# Minibinder design against an Asp23/Gls24 family envelope stress response protein

This site on the Asp23/Gls24 family envelope stress response protein posed a mixed chemical problem. A strand offered backbone groups for hydrogen bonding, a neighbouring helix exposed both nonpolar and polar side chains, and positively charged arginines lay around them. A 90-residue minibinder had to accommodate all of these at once. Every judgement of binding came from a prediction, with structures and outcomes alike computed rather than measured.

Target sequence: MTADAPRDREQDGERDRNRDQDRLAEAAARAAEGVPGVAFLRPGVVDLLRTRVADRAPRLATGPGPRTQGVRVSRDATTGTWHIDLRLVLHRGHRALDVTRAVHTATLVATRGEPSVSVRVTVTGVV

Starting binder sequence: SNDPLSPNNRYVIRIEVEKVGPDTYVLTLTVEINGEPWAIFEPEAPLSELAAAQRNVREIAREYQEEFGGGRPWREERDGNRRTYTLEPQ

Here is the predicted structure of the unmutated complex.
Amino acid sequence: MTADAPRDREQDGERDRNRDQDRLAEAAARAAEGVPGVAFLRPGVVDLLRTRVADRAPRLATGPGPRTQGVRVSRDATTGTWHIDLRLVLHRGHRALDVTRAVHTATLVATRGEPSVSVRVTVTGVV
Amino acid sequence: SNDPLSPNNRYVIRIEVEKVGPDTYVLTLTVEINGEPWAIFEPEAPLSELAAAQRNVREIAREYQEEFGGGRPWREERDGNRRTYTLEPQ
């Protein structure tokens, strides 16, 4: 009943942050995938190793699910800033500058509901 | 959002080459704006393709230098396998 409200609020706060994290990762992924010159998002080696641990021992793994692989979202608890790292493979024939600038812009637009967002784009390959 | 083309920006572009395996090299191109990583490129190449990979990352770096610099000279520093280009605010 109401005597457990403080614990319910703490659990609700954690669930809200997790939902926000997932929502931001999905929004960033969709935004990046829509930019001309982006072939697909690809996780880094560390992320792939983390995925293998999750398959064998799910309780030990953290991170985004398969549909947002290549997007890492974290929140600085002190500043409240969301950090979004997008790992991309680009199409040949596009200027890397143009694509990375467009991804930055698209990601910031897609996440503008948050007061503070920092975006980093990592290009892991070209096809 | 910050304008990546502001004349008040400080830019650093860094190219590093590291051997990470018996026949595996990682070339890291980092583009920083005002001290923050803005874009990173991390191609891998075997030794047989290393020269071509180095030329490719240098061309990408040159594109950023031309776009961000608007014709201004960049300060180049070389230290072993690291090459750093810096452009100060106007």
């Amino acid at each position: 009943m109401t005597a457990d409200a403080p614990r319910d609020r703490e659990q609700d706060g954690e669930r809200d942050r997790n939902r926000d994290q997932d929502r931001l990762a999905e929004a960033a992924a969709r935004a990046a995938e829509g930019v001309p010159g982006v072939a697909f998002l690809r996780p880094g080696v560390v992320d792939l190793l983390r995925t293998r641990v999750a398959d064998r021992a799910p309780r030990l793994a953290t991170g985004p699910g398969p549909r947002t692989q290549g997007v890492r979202v974290s929140r600085d608890a002190t500043t409240g800033t969301w950090h979004i790292d997008l790992r991309l493979v680009l199409h040949r024939g596009h200027r890397a500058l143009d694509v990375t600038r467009a991804v930055h812009t698209a990601t910031l637009v897609a996440t503008r509901g948050e007061p503070s967002v920092s975006v980093r784009v990592t290009v892991t390959g070209v096809v | 959002s910050n304008d990546p083309l502001s004349p008040n920006n400080r830019y650093v572009i860094r190219i590093e080459v590291e051997k990470v395996g018996p026949d595996t090299y990682v070339l890291t191109l980092t583009v920083e704006i005002n001290g923050e990583p803005w874009a990173i490129f991390e191609p891998e190449a075997p030794l047989s393709e290393l020269a071509a990979a180095q030329r490719n990352v240098r061309e990408i770096a040159r594109e950023y230098q031309e776009e961000f610099g608007g014709g201004r000279p960049w300060r180049e520093e070389r230290d072993g396998n690291r090459r750093t280009y810096t452009l100060e605010p106007q």

At the start, the binder's third strand paired with the target's strand, with backbone hydrogen bonds from Trp38, Ile40 and Glu42 to target Val121 and Val123. Tyr64 and Glu67, on the binder's first helix, lay against target Leu97. Each design below made replacements in the incumbent, meaning the best binder so far, and was compared with it.

1. With Ser1→Met, Ile40→Glu, Glu67→Arg and Phe68→Met, the predicted association with the target deteriorated sharply, and no reliable pose emerged. Binder Ile40 had rested against target Arg120 and Thr122, while binder Glu67 had formed a salt bridge with target Arg101. Placing a charge in the paired strand, or an arginine opposite another arginine, could have been costly, but the effects were not separated. The starting binder remained the incumbent.

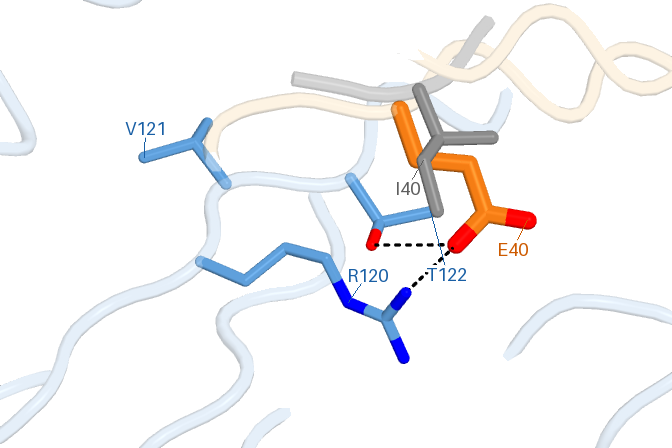
Ile40→Glu, with the old side chain in gray, the new one in orange, and target Arg120, Val121 and Thr122 in blue. Each close-up shows one of several predicted models, with close polar atoms joined by dashes; a bond that most other predictions lack is treated as absent in the text.

2. The Trp38→Tyr and Ile40→Tyr variant lost much of its predicted affinity and was dropped. Binder Trp38 had lain across target Thr100, Arg101 and His104. Tyrosine offered a smaller ring there and much more bulk at position 40, either of which might have disturbed the strand, though the complex was too uncertain to show how.

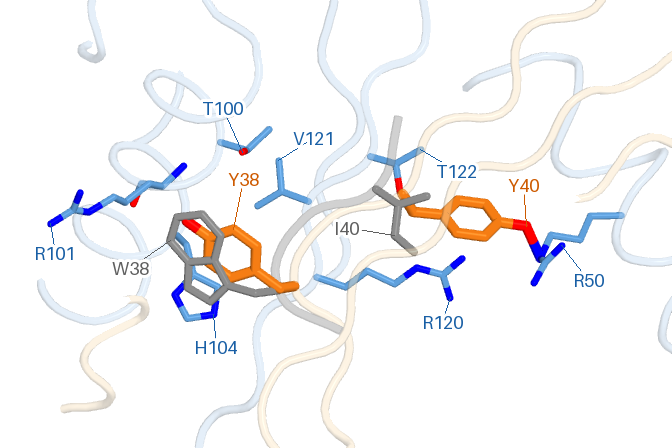
Trp38→Tyr and Ile40→Tyr beside target Thr100, Arg101, His104, Arg120 and Thr122.

3. Trp38→Tyr with Glu42→Trp was expected to weaken binding greatly, and the incumbent stayed. The variant could not be placed with confidence. Besides changing the ring at position 38, it removed the carboxylate that had paired with target Arg87. Tyr38 had now appeared in two large losses, but never alone, so its share was unknown.

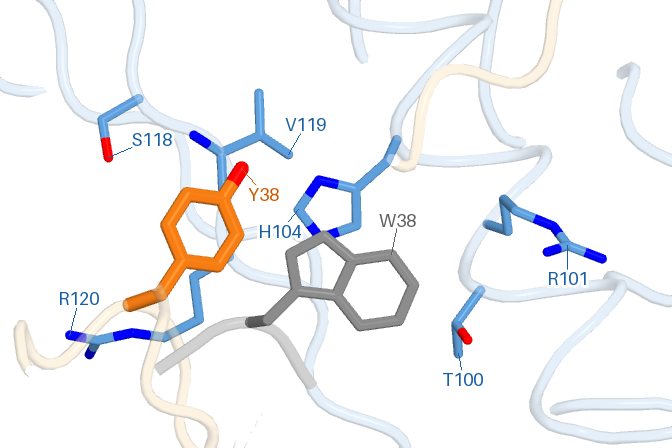
Trp38→Tyr laid onto the earlier design's pose, near target Thr100, Arg101, His104 and Arg120.

4. With Ser1→Phe, Pro37→Gln, Ala39→Val and Tyr64→Met, the modelled association deteriorated severely, leaving no dependable pose, and none was kept. Binder Pro37 had touched target Arg120, and binder Ala39 and Tyr64 had met target Thr100. Methionine lacked the hydroxyl for tyrosine's hydrogen bond to that threonine, which was one possible cause among several.

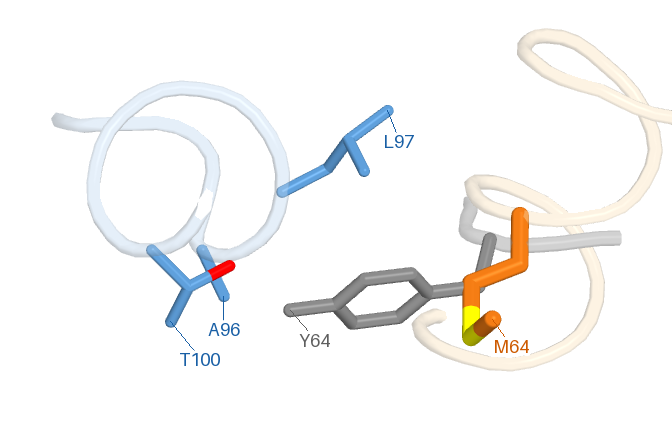
Tyr64→Met laid onto the earlier design's pose, with target Ala96, Leu97 and Thr100.

5. The Leu5→Phe and Glu42→Phe variant lost predicted affinity and was set aside. Binder Phe42 kept the backbone hydrogen bond to target Val123 but gave up the salt bridge to Arg87 and the packing against Thr122. Binder loop position 5 lost its faint contact with target Arg101. The pose shifted, and new packing of binder Phe41 against target Thr100 apparently did not compensate.

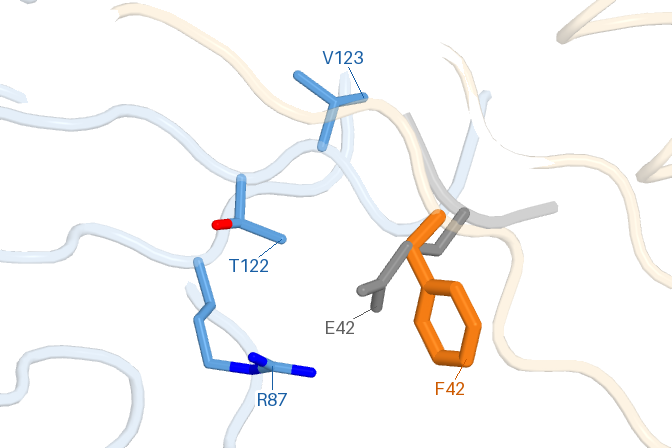
Glu42→Phe with target Arg87, Thr122 and Val123.

6. Thr28→Ile with Ile40→Val was expected to improve binding, and this design became the incumbent. Binder Val40 preserved the strand pairing and the packing against target Arg120 and Thr122, as suited another β-branched residue. Ile28, on the binder's second strand, grazed target Arg50, and binder Val20 gained contact with target Leu49. Either the smaller side chain or the added contact with this target loop might have helped.

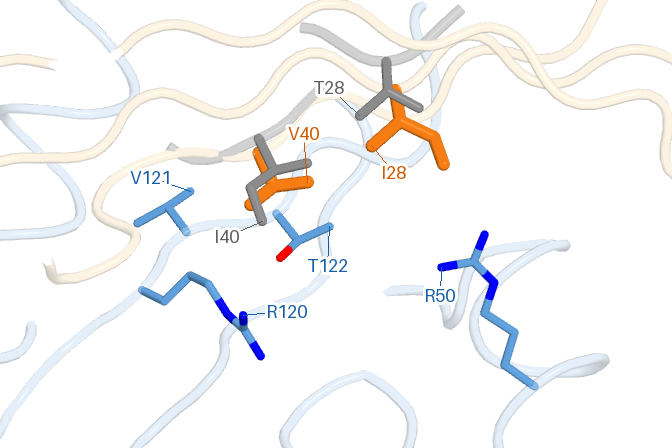
Ile40→Val and Thr28→Ile with target Arg50, Arg120, Val121 and Thr122.

7. With Ile28→Glu and Pro43→Ala, the computed association improved, and both replacements were carried forward. Binder Glu28 turned a marginal contact with target Arg50 into a salt bridge, a plausible source of the gain. Binder position 43 had no lasting target contact before or after, although removing proline might have relaxed the third strand.

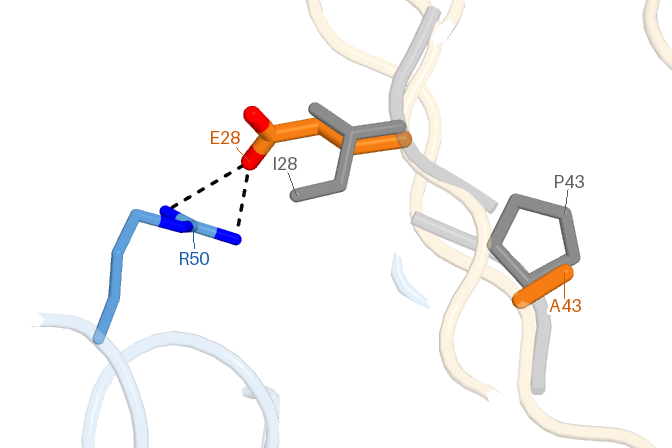
Ile28→Glu and Pro43→Ala with target Arg50.

8. The Val26→Glu, Ala39→Met, Glu42→Met and Tyr64→Val variant roughly kept its predicted affinity and did not displace the incumbent. Binder positions 26 and 42 lost contact with target Val46, and binder Val64 still touched target Leu97 but could not hydrogen-bond to Thr100. Meanwhile, binder Met39 reached target Ala96 and Thr100, and binder Trp38, Phe41 and Glu63 found additional packing. The gains and losses may have cancelled.

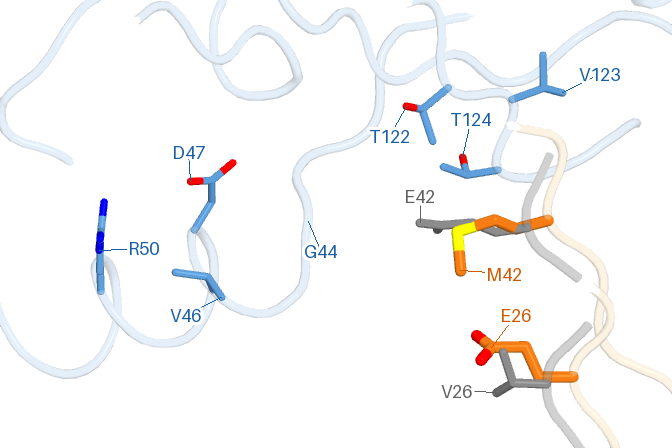
Glu42→Met and Val26→Glu near target Val46, Arg50, Thr122 and Val123.

9. Pro7→Glu, Glu28→Thr, Val40→Ile and Tyr64→Phe together were expected to weaken binding and were not adopted. Binder Thr28 lost the salt bridge to target Arg50, and binder Phe64 stayed against target Leu97 without the hydrogen bond to Thr100. Binder Ile40 made the same contacts as valine, and position 7 stayed clear of the target, so the lost polar interactions were the likelier explanation.

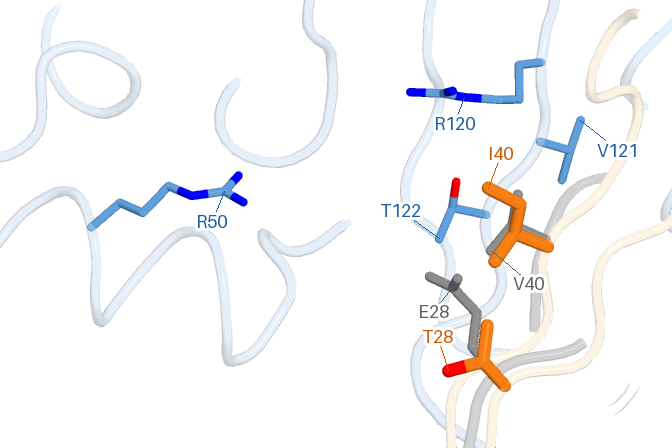
Val40→Ile and Glu28→Thr with target Arg50, Arg120, Val121 and Thr122.

10. With Glu42→Met and Glu63→Lys, the predicted association deteriorated sharply, no trustworthy pose was found, and the incumbent stood. Binder Glu42 had lain against target Val46 and Thr122, while Glu63, on the binder's helix, had brushed target Arg95, Ala96 and Leu97. Because Met42 had been tolerated in design 8, repulsion between the new lysine and target Arg95 was a reasonable suspect, although that design's other replacements could have masked a cost.

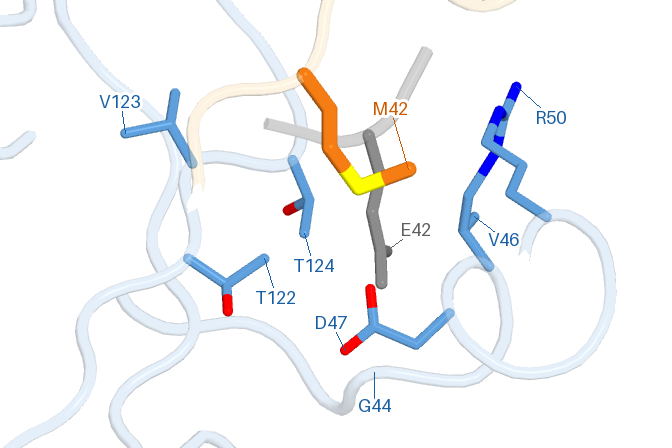
Glu42→Met near target Val46, Thr122, Val123 and Thr124.

11. The Ala39→Val and Glu63→Asp variant kept about the same computed affinity, leaving the incumbent in place. Binder Val39 settled against target Thr100, whereas alanine had only skimmed target Val121. Binder Asp63 retained the negative charge and a slight contact with target Leu97. Both positions seemed to tolerate these modest changes.

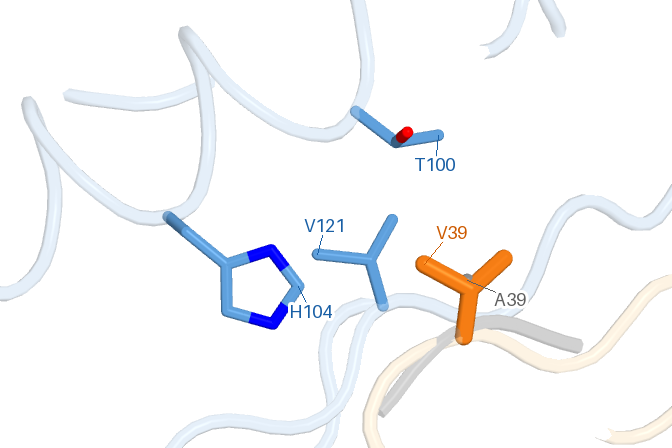
Ala39→Val with target Thr100, His104 and Val121.

12. Glu42→Asp with Tyr64→Arg was expected to weaken binding greatly, and the pair was discarded. No reliable pose was available to explain the loss. The shorter aspartate might have lost glutamate's packing against target Val46 and Thr122, while arginine exchanged the ring on target Leu97 for a positive charge near target Arg95 and Arg101.

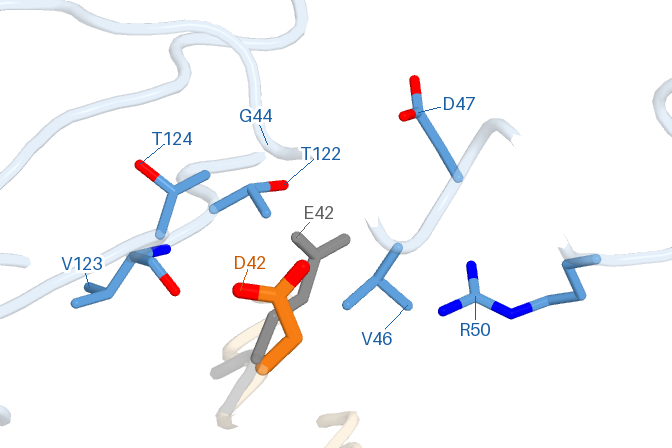
Glu42→Asp laid onto the earlier design's pose, near target Val46, Thr122, Val123 and Thr124.

13. With Gly21→Ala, Phe41→Ile, Ser48→Ala and Glu63→Gln, the modelled association improved, and all four entered the incumbent. Binder Ile41 stayed against target Val123 but no longer reached Ala96, whose backbone now accepted a hydrogen bond from binder Tyr64. Binder Ala39 also gained packing against target Thr100, so the smaller residue at 41 may have let its neighbours settle closer. However, no replacement was isolated. The new alanines made no steady target contact, and binder Gln63 only grazed target Arg95 and Leu97.

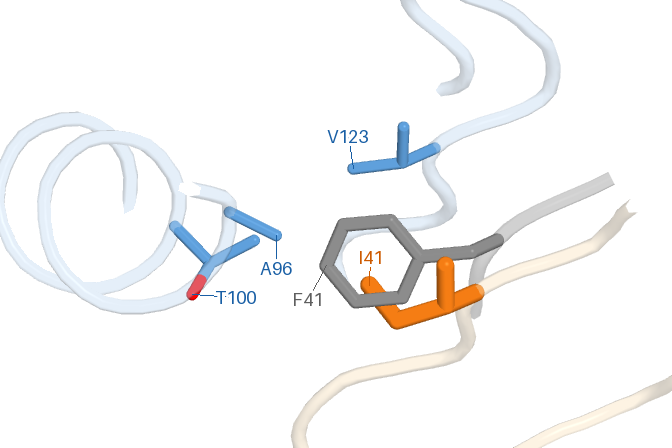
Phe41→Ile with target Ala96, Thr100 and Val123.

14. The Asn2→Asp, Ala39→Leu, Ile41→Leu and Tyr64→Leu variant lost a great deal of predicted affinity and was rejected. Binder Leu64 lost the hydrogen bonds to target Ala96 and Thr100 and scarcely reached Leu97, while binder Asp2 came away from target Leu108. The leucines at 39 and 41 still packed against the target, but the pose moved and binder Glu42 left target Thr124. New contacts, including a salt bridge from binder Glu67 to target Arg95, apparently could not offset this.

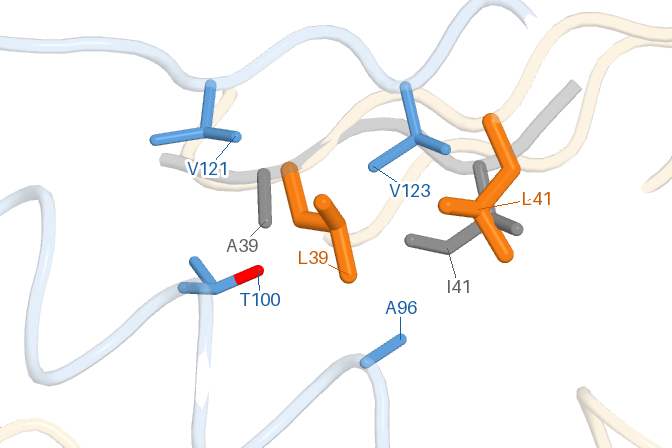
Ala39→Leu and Ile41→Leu with target Ala96, Thr100, Val121 and Val123.

15. Leu5→Phe, Val12→Arg, Ala43→Phe and Gly71→Thr were expected to weaken binding, so the incumbent remained. Binder Phe5 gained packing against target Leu97 and Arg101, binder Phe43 brushed target Val46, and the other two stayed off the interface. However, binder Pro37 lost target Arg120, and binder Glu42 lost its salt bridge to target Arg87 and its contact with Thr124. Peripheral packing may have come at the expense of the central strand.

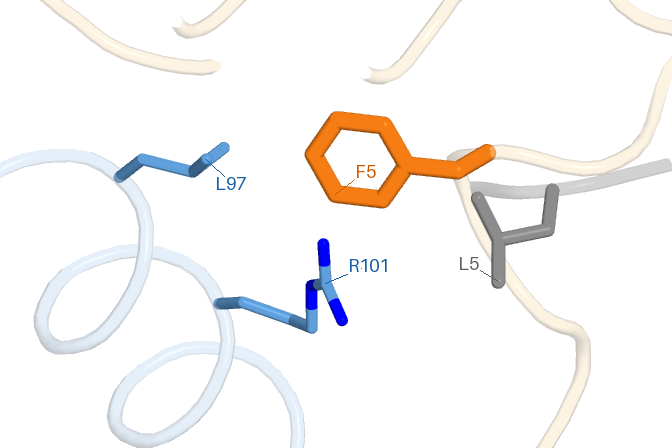
Leu5→Phe with target Leu97 and Arg101.

16. With Trp38→Ile and Glu67→Ile, the predicted association seemed to hold, and the incumbent was retained. Binder Ile38 kept the backbone pairing with target Val121 and packing against His104, but shed tryptophan's other contacts. Binder Ile67 stayed on target Leu97 without the salt bridge to Arg101. Target Ala96 gained contact with binder Ile60 and lost its hydrogen bond from binder Tyr64. The contacts did not readily explain why these losses cost so little.

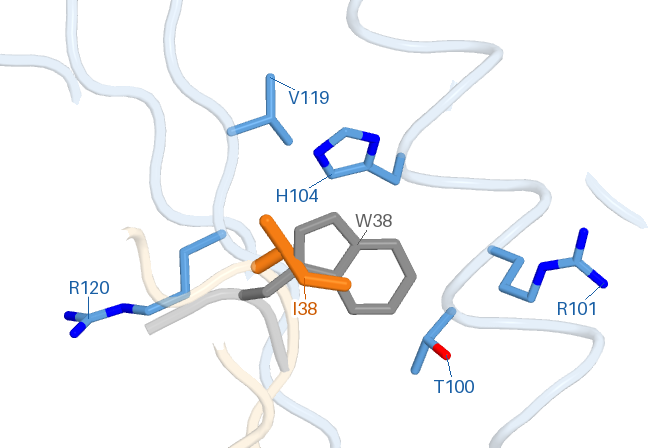
Trp38→Ile with target Thr100, Arg101, His104, Val119 and Arg120.

17. The Ile41→Met and Glu44→Asp variant lost much of its computed affinity and was not kept. Binder Met41 still touched target Val123, and binder position 44 had no steady target contact in either form. Yet binder Ala39 left target Thr100, and binder Tyr64 lost its hydrogen bonds to target Ala96 and Thr100. The longer methionine may have unsettled this cluster, outweighing new contacts from binder Pro4, Glu67 and Phe68, though aspartate could also have destabilized the strand.

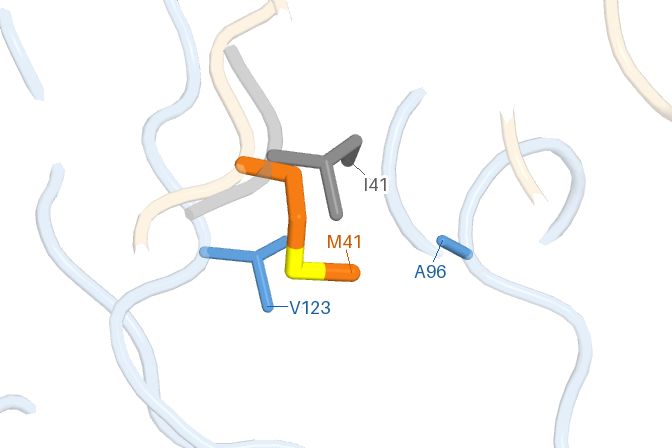
Ile41→Met with target Ala96 and Val123.

Design 13 was the best overall, with far better predicted binding than the start. It carried Gly21→Ala, Thr28→Glu, Ile40→Val, Phe41→Ile, Pro43→Ala, Ser48→Ala and Glu63→Gln. In its confidently modelled interface, binder Glu28 formed its salt bridge with target Arg52, while target Arg50 paired with binder Glu18 and lay against binder Val26.

Final binder sequence: SNDPLSPNNRYVIRIEVEKVAPDTYVLELTVEINGEPWAVIEAEAPLAELAAAQRNVREIARQYQEEFGGGRPWREERDGNRRTYTLEPQ

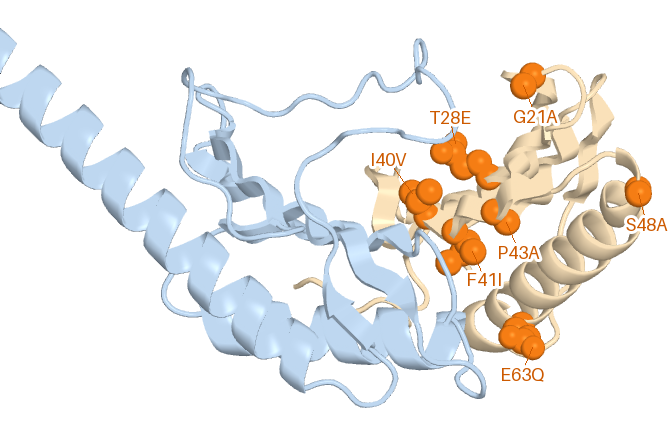
The whole final complex, with the target in pale blue, the binder in pale orange and side chains that differed from the start as orange spheres.

The predictions favored a binder whose positions 38, 40 and 42 paired through the backbone with target Val121 and Val123. The best design had compact, β-branched side chains in this strand, with Val40 against target Arg120 and Thr122 and Ile41 against target Val123. Tryptophan at 38 covered target His104, although isoleucine was tolerated in one combination. Glutamates at binder positions 18, 28 and 42 complemented the target's arginines, whereas the salt bridge from position 67 appeared dispensable. Against the target's helix, the preferred arrangement was a small residue at 39 and a tyrosine at 64 that covered target Leu97 and hydrogen-bonded to Ala96 and Thr100. Losing that tyrosine was tolerated only in a design that also gained packing from binder Met39.

The predictions disfavored designs with positive charges at binder positions 63, 64 or 67, tyrosine at 38, glutamate or tyrosine at 40, leucine or methionine at 41, and aromatic residues or aspartate at 42. All of these came with other replacements, so each warning remained an inference. Added contacts at the edges generally did not make up for disturbing the paired strand or the hydrogen bonds beside it.